Scientist: Which surface does the binder cover on this target, a nuclear transport factor 2 family protein from Sphingomonadaceae? The chain shown may be one domain of it, and the binder is a nanobody. Both are numbered straight along these sequences.
Target: MSAEDNKALLRAYFQDVSDGRTADAWDKLAEDALWTVPGHSPLAGTYTKDELAALTERTILARLKDGMTITVKGMVAEGDKVAVEFESRGEREDGKVYAMPYHFLFTVKDGKLWRCVEYLDTHHYVDVILN
Starting design: QVQLVESGGGLVQPGGSLRLSCAASGFTFSSYAMGWYRQAPGKQRELVARFSGPGATYYADSVKGRFTISGDNAKNTVYLQMNSLKPEDTAVYYCNAKKKRLFPSEPKEEYWGQGTQVTVSS

Computed backbone of the complex, before any changes:
């Protein structure tokens, strides 16, 4: 697939996310997808598709009372790679705000999201999600 | 079919304790944020406590330090331990299950129990 085709896939993915079509968004991940959070925070690791779902359930879903909204800031593609900058926003039951700048580097294979490397503000994550 | 069944209400003197239980069925317990609400006569229903997972609890200011919410995934049950009860805690207590959502555009799913009466009087 071309870089332009890969960007279109990521636009469609983030549109599914924004419109609450979570099953359609999930289906865009390859069955053997791996999701990596680099660094040394408690979130750091490499997750299978099922492990990512479980992680999301015990973190974001547990702490943000109505989930989070997503705002895509831009995309850059080269070869099989697409880099996406976006932000998310949500609130805890006590009113504390989650306002996260994200950078995801996706690798596309066979028309699916095959790999993702997730970068985020880990200090904010620990402060709002873990504390 | 989602069902929430409360138990443990009753009459107690000021300073006493009660433990409410809510047995849940018909869903994956960890997919829902479980809560206790209360409604006193002539008052609006208010959130008392919420359990969304280990380390993810919320308490109304009026009950902090006196009430403890906890969940047991193996039994699909949420508990509210109520200590140092006061007459103003008198209310019908309702169990609530709210589907956790990743995005606010997803449909809401929310279920309620029938309620259990708690009366604190001398």
């Amino acid at each position: 697939m071309s870089a332009e085709d890969n960007k279109a896939l990521l636009r469609a993915y983030f549109q599914d996310v924004s419109d609450g079509r979570t099953a359609d968004a999930w289906d865009k991940l390859a069955e053997d997808a791996l999701w990596t959070v680099p660094g040394h925070s408690p979130l750091a690791g490499t997750y299978t598709k099922d492990e990512l779902a479980a992680l999301t359930e015990r973190t974001i879903l547990a702490r943000l009372k109505d989930g989070m909204t997503i705002t895509v800031k831009g995309m850059v593609a080269e070869g099989d790679k697409v880099a996406v900058e976006f932000e998310s926003r949500g609130e805890r039951e006590d009113g504390k705000v989650y306002a996260m700048p994200y950078h995801f580097l996706f690798t596309v294979k066979d028309g699916k999201l095959w790999r993702c490397v997730e970068y985020l503000d880990t200090h904010h994550y620990v402060d709002v999600i873990l504390n | 079919q989602v069902q929430l069944v409360e138990s443990g209400g009753g009459l107690v003197q000021p300073g006493g304790s009660l433990r409410l239980s809510c047995a849940a069925s018909g869903f994956t317990f960890s997919s829902y944020a479980m809560g206790w609400y209360r409604q006193a006569p002539g008052k609006q229903r208010e959130l008392v406590a919420r359990f969304s997972g280990p380390g993810a609890t919320y308490y109304a200011d009026s009950v902090k330090g006196r009430f403890t919410i906890s969940g047991d995934n193996a039994k699909n049950t949420v508990y509210l331990q109520m200590n140092s009860l006061k007459p103003e805690d008198t209310a019908v207590y309702y169990c609530n299950a709210k589907k956790k959502r990743l995005f606010p555009s997803e449909p809401k799913e929310e279920y309620w129990g029938q309620g259990t009466q708690v009366t604190v009087s001398s």

Colleague: It covers a greasy patch ringed by acids. Helical stretches of the target supply Val17, Thr22, Ile60 and Leu61, and the neighbouring loop and strand add Met68 and Ile70. Asp66 and Glu93 bring negative charge. The binder's CDR3 does most of the work: Leu102 and Phe103 sit on the greasy part, while Lys98 and Arg101 form salt bridges with Asp66. In CDR2, Arg50 pairs with Glu93 and Ser52 hydrogen-bonds to the backbone of Ala62. Each effect we discuss rests on how a structure prediction model rates the interface, so poses and outcomes alike are computed, not measured. Whether any design really binds is unknown.

Scientist: Trial 1 makes the substitution F103L in CDR3. In the parent, which is the starting design, Phe103 lies against the target's Val17, Thr22, Met68 and Ile70. What happens?

Colleague: It is predicted to be strongly deleterious, so Phe103 stays. The model settles on no trustworthy pose for Leu103, which leaves no new contacts to compare. Leucine is greasy too, so polarity alone doesn't account for the loss, and its cause stays open.

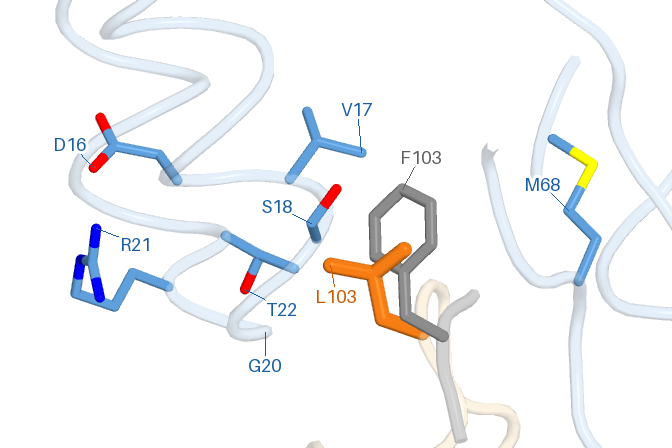
Close-up of F103L laid onto the earlier design's pose, with the old side chain in gray, the new one in orange and target residues including Val17, Thr22 and Met68 in blue. The close-ups each come from a single predicted structure, whose polar contacts are dashed; the text goes by what most predictions agree on, which may be fewer bonds.

Scientist: Trial 2 turns to CDR1 with S31K. Ser31 has no steady contact with the target. Does a lysine there change anything?

Colleague: The prediction calls it neutral, and the parent keeps Ser31. Lys31 does form a salt bridge with the target's Glu57, a sensible match of opposite charges. The contacts don't show why that new bridge fails to lift the ranking.

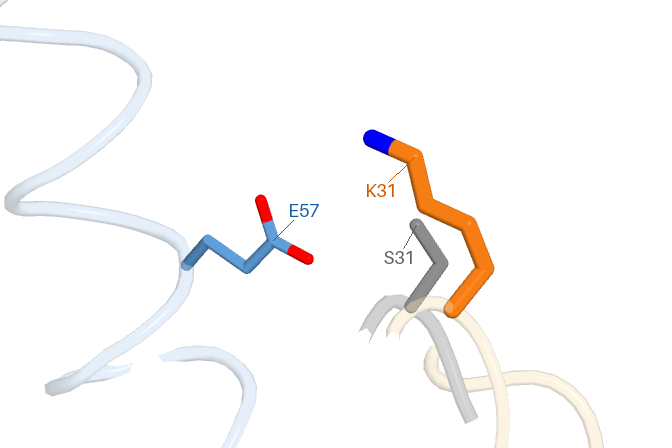
Close-up of S31K with the target's Glu57.

Scientist: Trial 3 is also in CDR1: A33K. Ala33 makes no steady contact either. How does it fare?

Colleague: A33K comes out ahead in the prediction and joins the parent. The Lys33 side chain hydrogen-bonds to the backbone of the target's Leu61, Leu64 and Lys65, and it rests on Ala62. The likely reason is reach: a long, polar side chain can satisfy backbone groups that alanine's methyl cannot.

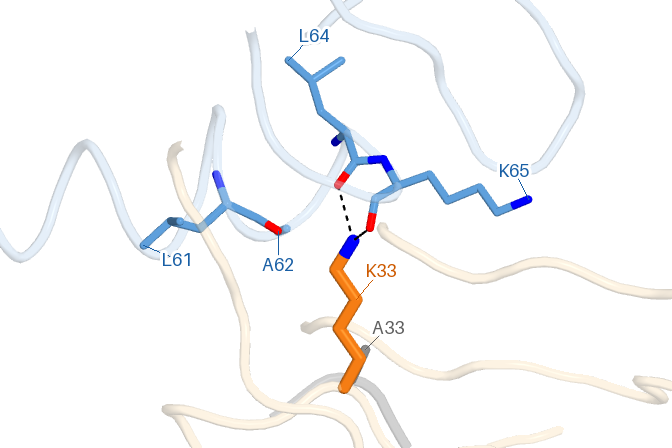
Close-up of A33K with the target's Leu61, Ala62, Leu64 and Lys65.

Scientist: Trial 4 pairs two CDR3 substitutions, F103Y and S105R. Ser105 hydrogen-bonds to the backbone of the target's Ser18 and Gly20 and touches Asp19. What does the pair do?

Colleague: Together they rank level with the parent, so neither is kept. Tyr103 holds on to the target's Val17 and Ile70 but loses Thr22 and Met68. Arg105 gives up the backbone hydrogen bonds and gains a salt bridge with Asp19. Perhaps the new charge pairing offsets what is lost, though the trial cannot separate the two changes.

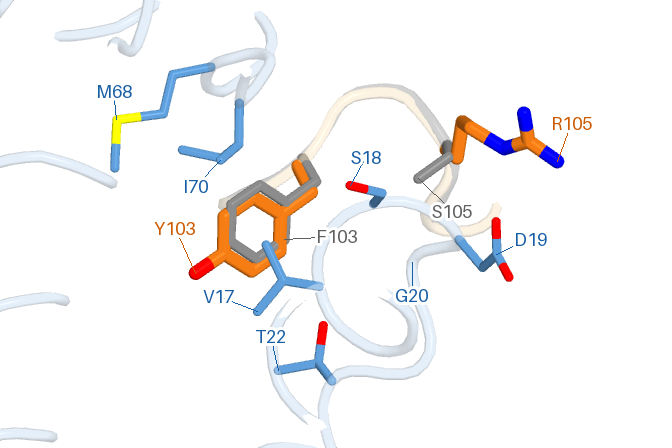
Close-up of F103Y and S105R with target residues including Val17, Asp19, Met68 and Ile70.

Scientist: Trial 5 combines Y58F in CDR2 with R101K in CDR3. Tyr58 lies against the target's Glu93 and Asp94; Arg101 bridges to Asp66 and pairs backbone to backbone with Gly67. Is either detail needed?

Colleague: The pair is predicted to be neutral, and the parent is unchanged. Phe58 keeps both of its neighbours, which suggests that the tyrosine hydroxyl matters little here. Lys101 keeps the backbone hydrogen bond with Gly67, but its salt bridge with Asp66 is gone, with no visible penalty.

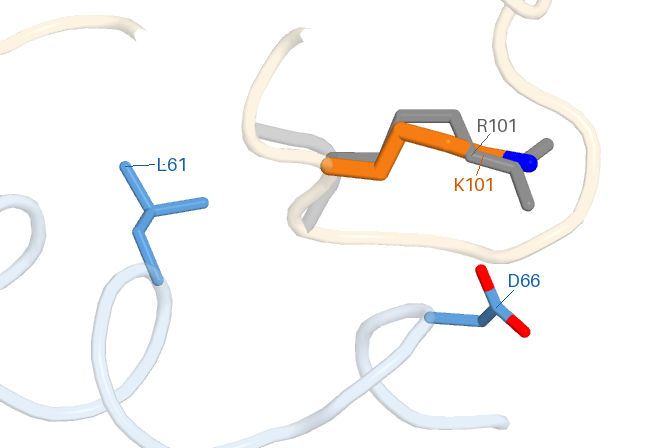
Close-up of R101K with the target's Leu61 and Asp66.

Scientist: Trial 6 puts in two tyrosines, S30Y in CDR1 and R101Y in CDR3. Ser30 currently hydrogen-bonds to the target's Glu57. What is the effect?

Colleague: A large predicted loss, and both are dropped. Tyr30 has only a faint contact with Glu57. Tyr101 hydrogen-bonds to Asp66 and lies against it, but the salt bridge and the backbone pairing with Gly67 both disappear. Leu102 gains contact with Met68, which is evidently not enough. Removing the positive charge beside acidic Asp66 may contribute, but the blame can't be divided between the two substitutions.

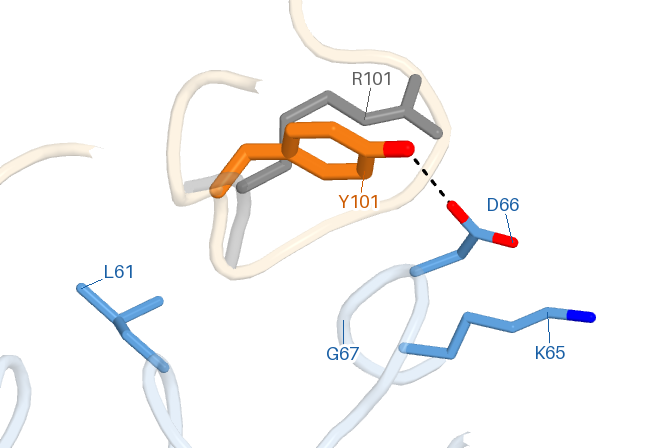
Close-up of R101Y with the target's Leu61, Lys65, Asp66 and Gly67.

Scientist: Trial 7 changes neighbours in CDR3, R101N and L102H. In the parent, Leu102 covers the target's Thr56, Ile60 and Leu61 and pairs through its backbone with Met68. What now?

Colleague: This pair ranks lower, so Arg101 and Leu102 remain. Asn101 keeps the backbone bond to Gly67 and touches Asp66, without a salt bridge. His102 keeps Leu61 and the backbone bond to Met68 but loses Thr56 and Ile60. Nearby, Lys98 loses its bridge to Asp66, and Phe103 its contact with Met68. Histidine is more polar than leucine, so it probably suits this greasy patch less well, though the trial doesn't isolate it.

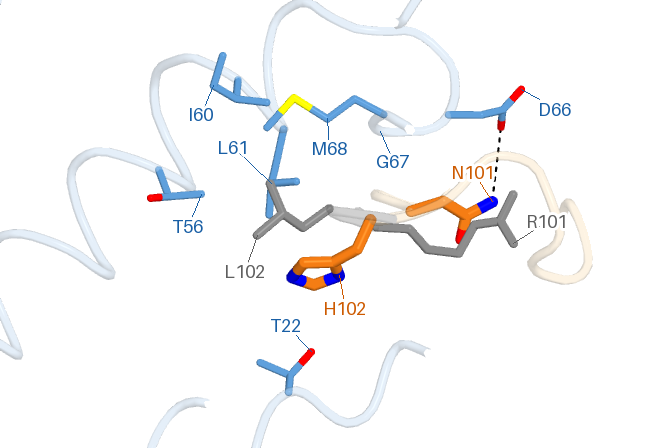
Close-up of R101N and L102H with target residues including Ile60, Leu61, Asp66 and Met68.

Scientist: Trial 8 joins A56Y in CDR2 with P104A in CDR3. Ala56 touches only the target's Ala62, and Pro104 lies on Met68 and Thr69. Where does that land?

Colleague: It ranks higher, and both substitutions enter the parent. Tyr56 covers Ala62 and Arg63, and its side chain hydrogen-bonds to the backbone of Ile129. Ala104 trades its side-chain contacts for a backbone-to-backbone hydrogen bond with Met68. Around them, Ser31 picks up a hydrogen bond to Glu57, while Leu102 swaps Thr56 and Ile60 for Met68. The larger tyrosine surface plausibly helps, but the gain belongs to the pair.

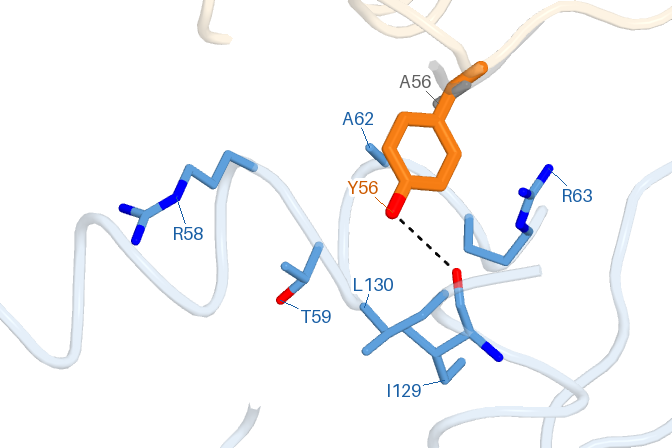
Close-up of A56Y with target residues including Ala62, Arg63 and Ile129.

Scientist: Trial 9 revisits both positions with Y56W and A104V. Does more bulk matter?

Colleague: Not noticeably: the prediction is neutral, and Tyr56 and Ala104 stay. Trp56 keeps Ala62 and Arg63, adds Leu130, and hydrogen-bonds to the backbone of Arg58 instead of Ile129. Val104 keeps the backbone bond to Met68 and touches Gly67, Met68 and Thr69. Ser31 loses its hydrogen bond to Glu57. Both versions of position 56 are large aromatics, which may be why the swap costs little.

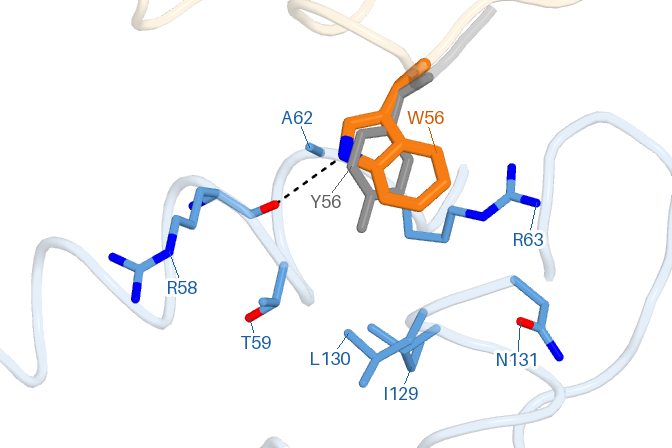
Close-up of Y56W with target residues including Arg58, Ala62, Arg63 and Leu130.

Scientist: Trial 10 takes R50N in CDR2 with E106G in CDR3. Arg50 holds the salt bridge with the target's Glu93, and Glu106 rests on Thr22. What follows?

Colleague: The pair comes out behind in the prediction and is discarded. Asn50 still hydrogen-bonds to Glu93, but it is neutral, so the charge pairing is gone. Gly106 has almost no contact left. Lys33 also loses its bond to the Leu61 backbone and its contact with Ala62. The missing charge opposite Glu93 is a reasonable suspect, not a proven one.

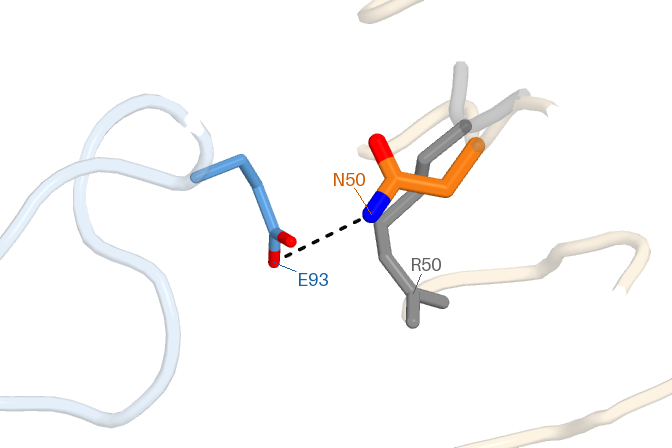
Close-up of R50N with the target's Glu93.

Scientist: Trial 11 tries R50K together with F103H. Can those residues stand in?

Colleague: They rank about even with the parent, which stays as it is. Lys50 preserves both the contact and the salt bridge with Glu93. His103 keeps Val17, Met68 and Ile70, loses Thr22, and adds a side-chain hydrogen bond to the backbone of Ile70. That new polar contact may compensate for a less greasy ring.

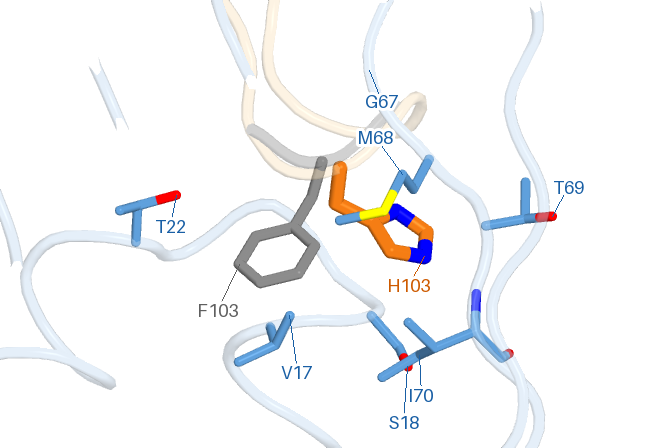
Close-up of F103H with target residues including Val17, Thr22, Met68 and Ile70.

Scientist: Trial 12 sets R101K beside F103M. Arg101 now bridges to Asp66 and also hydrogen-bonds to its backbone. What does the prediction say?

Colleague: A predicted gain, so Lys101 and Met103 become part of the parent. Met103 touches Val17, Met68, Thr69 and Ile70, giving up only Thr22. Lys101 has just weak contacts, its salt bridge lost. Elsewhere, Lys100 gains a hydrogen bond to the backbone of Glu57, and Ser105 one to that of Ser18. Methionine's long, greasy side chain plausibly suits the patch, but the two substitutions share the credit.

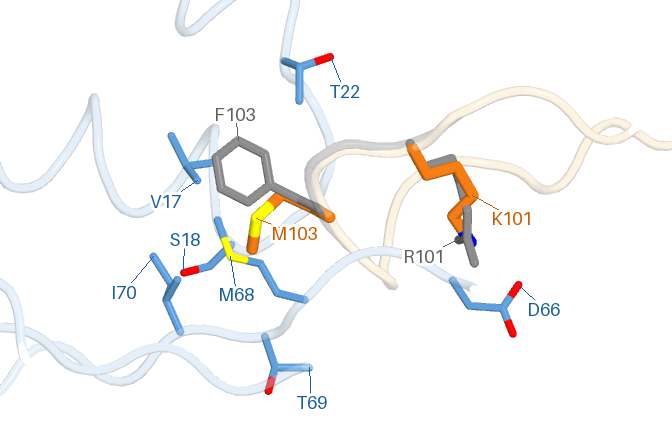
Close-up of R101K and F103M with target residues including Val17, Asp66, Met68 and Ile70.

Scientist: Trial 13 tests R50K alone. Does it shift the ranking?

Colleague: It is predicted to be neutral, and Arg50 stays. Lys50 again keeps the salt bridge with Glu93, as expected from its matching charge. Ser30 gains a hydrogen bond to Glu57, while Lys33 and Lys98 each lose one to the target's backbone.

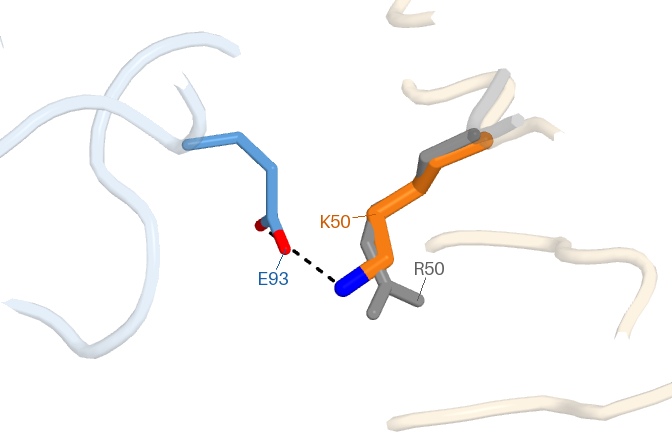
Close-up of R50K with the target's Glu93.

Scientist: Trial 14 is another single substitution, E106Q in CDR3. Does the negative charge count?

Colleague: Apparently not; the ranking hardly moves, and Glu106 is retained. Gln106 lies on the same target residues, Gly20 and Thr22. The two side chains are similar in size, and neither forms a salt bridge here.

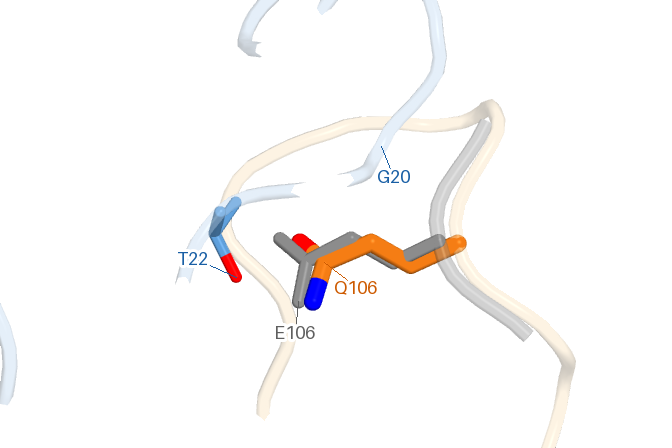
Close-up of E106Q with the target's Gly20 and Thr22.

Scientist: Trial 15 brings S52Y and Y58F, both in CDR2. Ser52 still bonds to the backbone of Ala62. What becomes of that?

Colleague: The bond is lost, and the pair is predicted to be severely deleterious, so the parent stands. Tyr52 reaches Glu93 instead, while Phe58 keeps its contacts. Tyr56 loses Ala62 and its bond to Ile129, and Lys33 its bond to Leu61. Tyr52's bulk may disturb these neighbours; Y58F was neutral in its earlier pairing, which points toward S52Y without proving it.

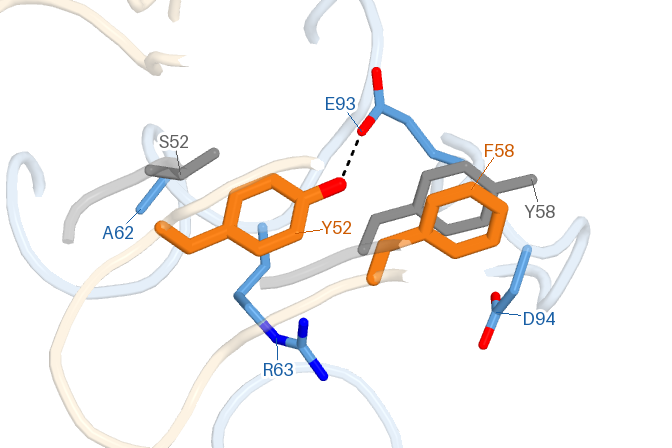
Close-up of S52Y and Y58F with the target's Ala62, Arg63, Glu93 and Asp94.

Scientist: That was the last trial. Which design is best overall?

Colleague: The parent from trial 12, carrying A33K, A56Y, P104A, R101K and F103M. It is predicted to rank far above the starting design.
Final design: QVQLVESGGGLVQPGGSLRLSCAASGFTFSSYKMGWYRQAPGKQRELVARFSGPGYTYYADSVKGRFTISGDNAKNTVYLQMNSLKPEDTAVYYCNAKKKKLMASEPKEEYWGQGTQVTVSS

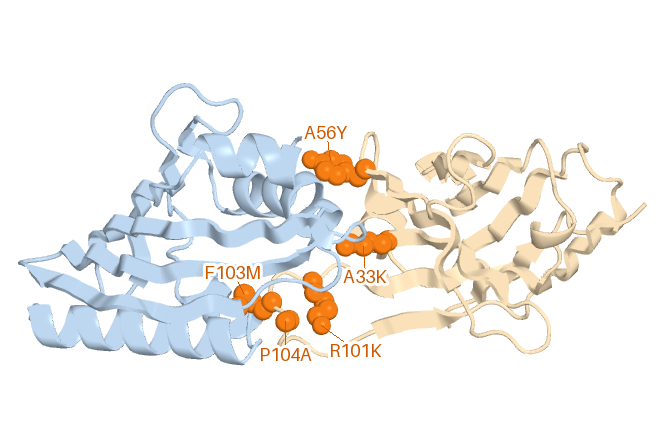
The whole final complex, with the target in pale blue, the binder in pale orange and the side chains that differ from the start as orange spheres.

Scientist: So what does this target want from a binder?

Colleague: The predictions favor a greasy CDR3 tip held in place by polar and charged contacts around it. Position 103 needs a side chain that suits Val17, Met68 and Ile70: phenylalanine and methionine serve, tyrosine and histidine hold level in pairs, and leucine is best avoided. Leucine fits at 102, where histidine appears only in a losing pair. Lysine at 33 is the clearest lesson, since it wins alone by reaching the target's backbone. At 56, a large aromatic looks favorable, though its gain came alongside P104A.

Position 50 should keep a positive charge facing Glu93, and arginine or lysine will do. At 101 either is also tolerated, even without a bridge to Asp66, whereas asparagine and tyrosine sit in losing pairs. Keep 52 small, with serine bonded to the Ala62 backbone; tyrosine there is the likely culprit in a large loss. At 106, glutamate and glutamine are interchangeable, and glycine is doubtful. An added salt bridge is no guarantee of a gain, as S31K shows.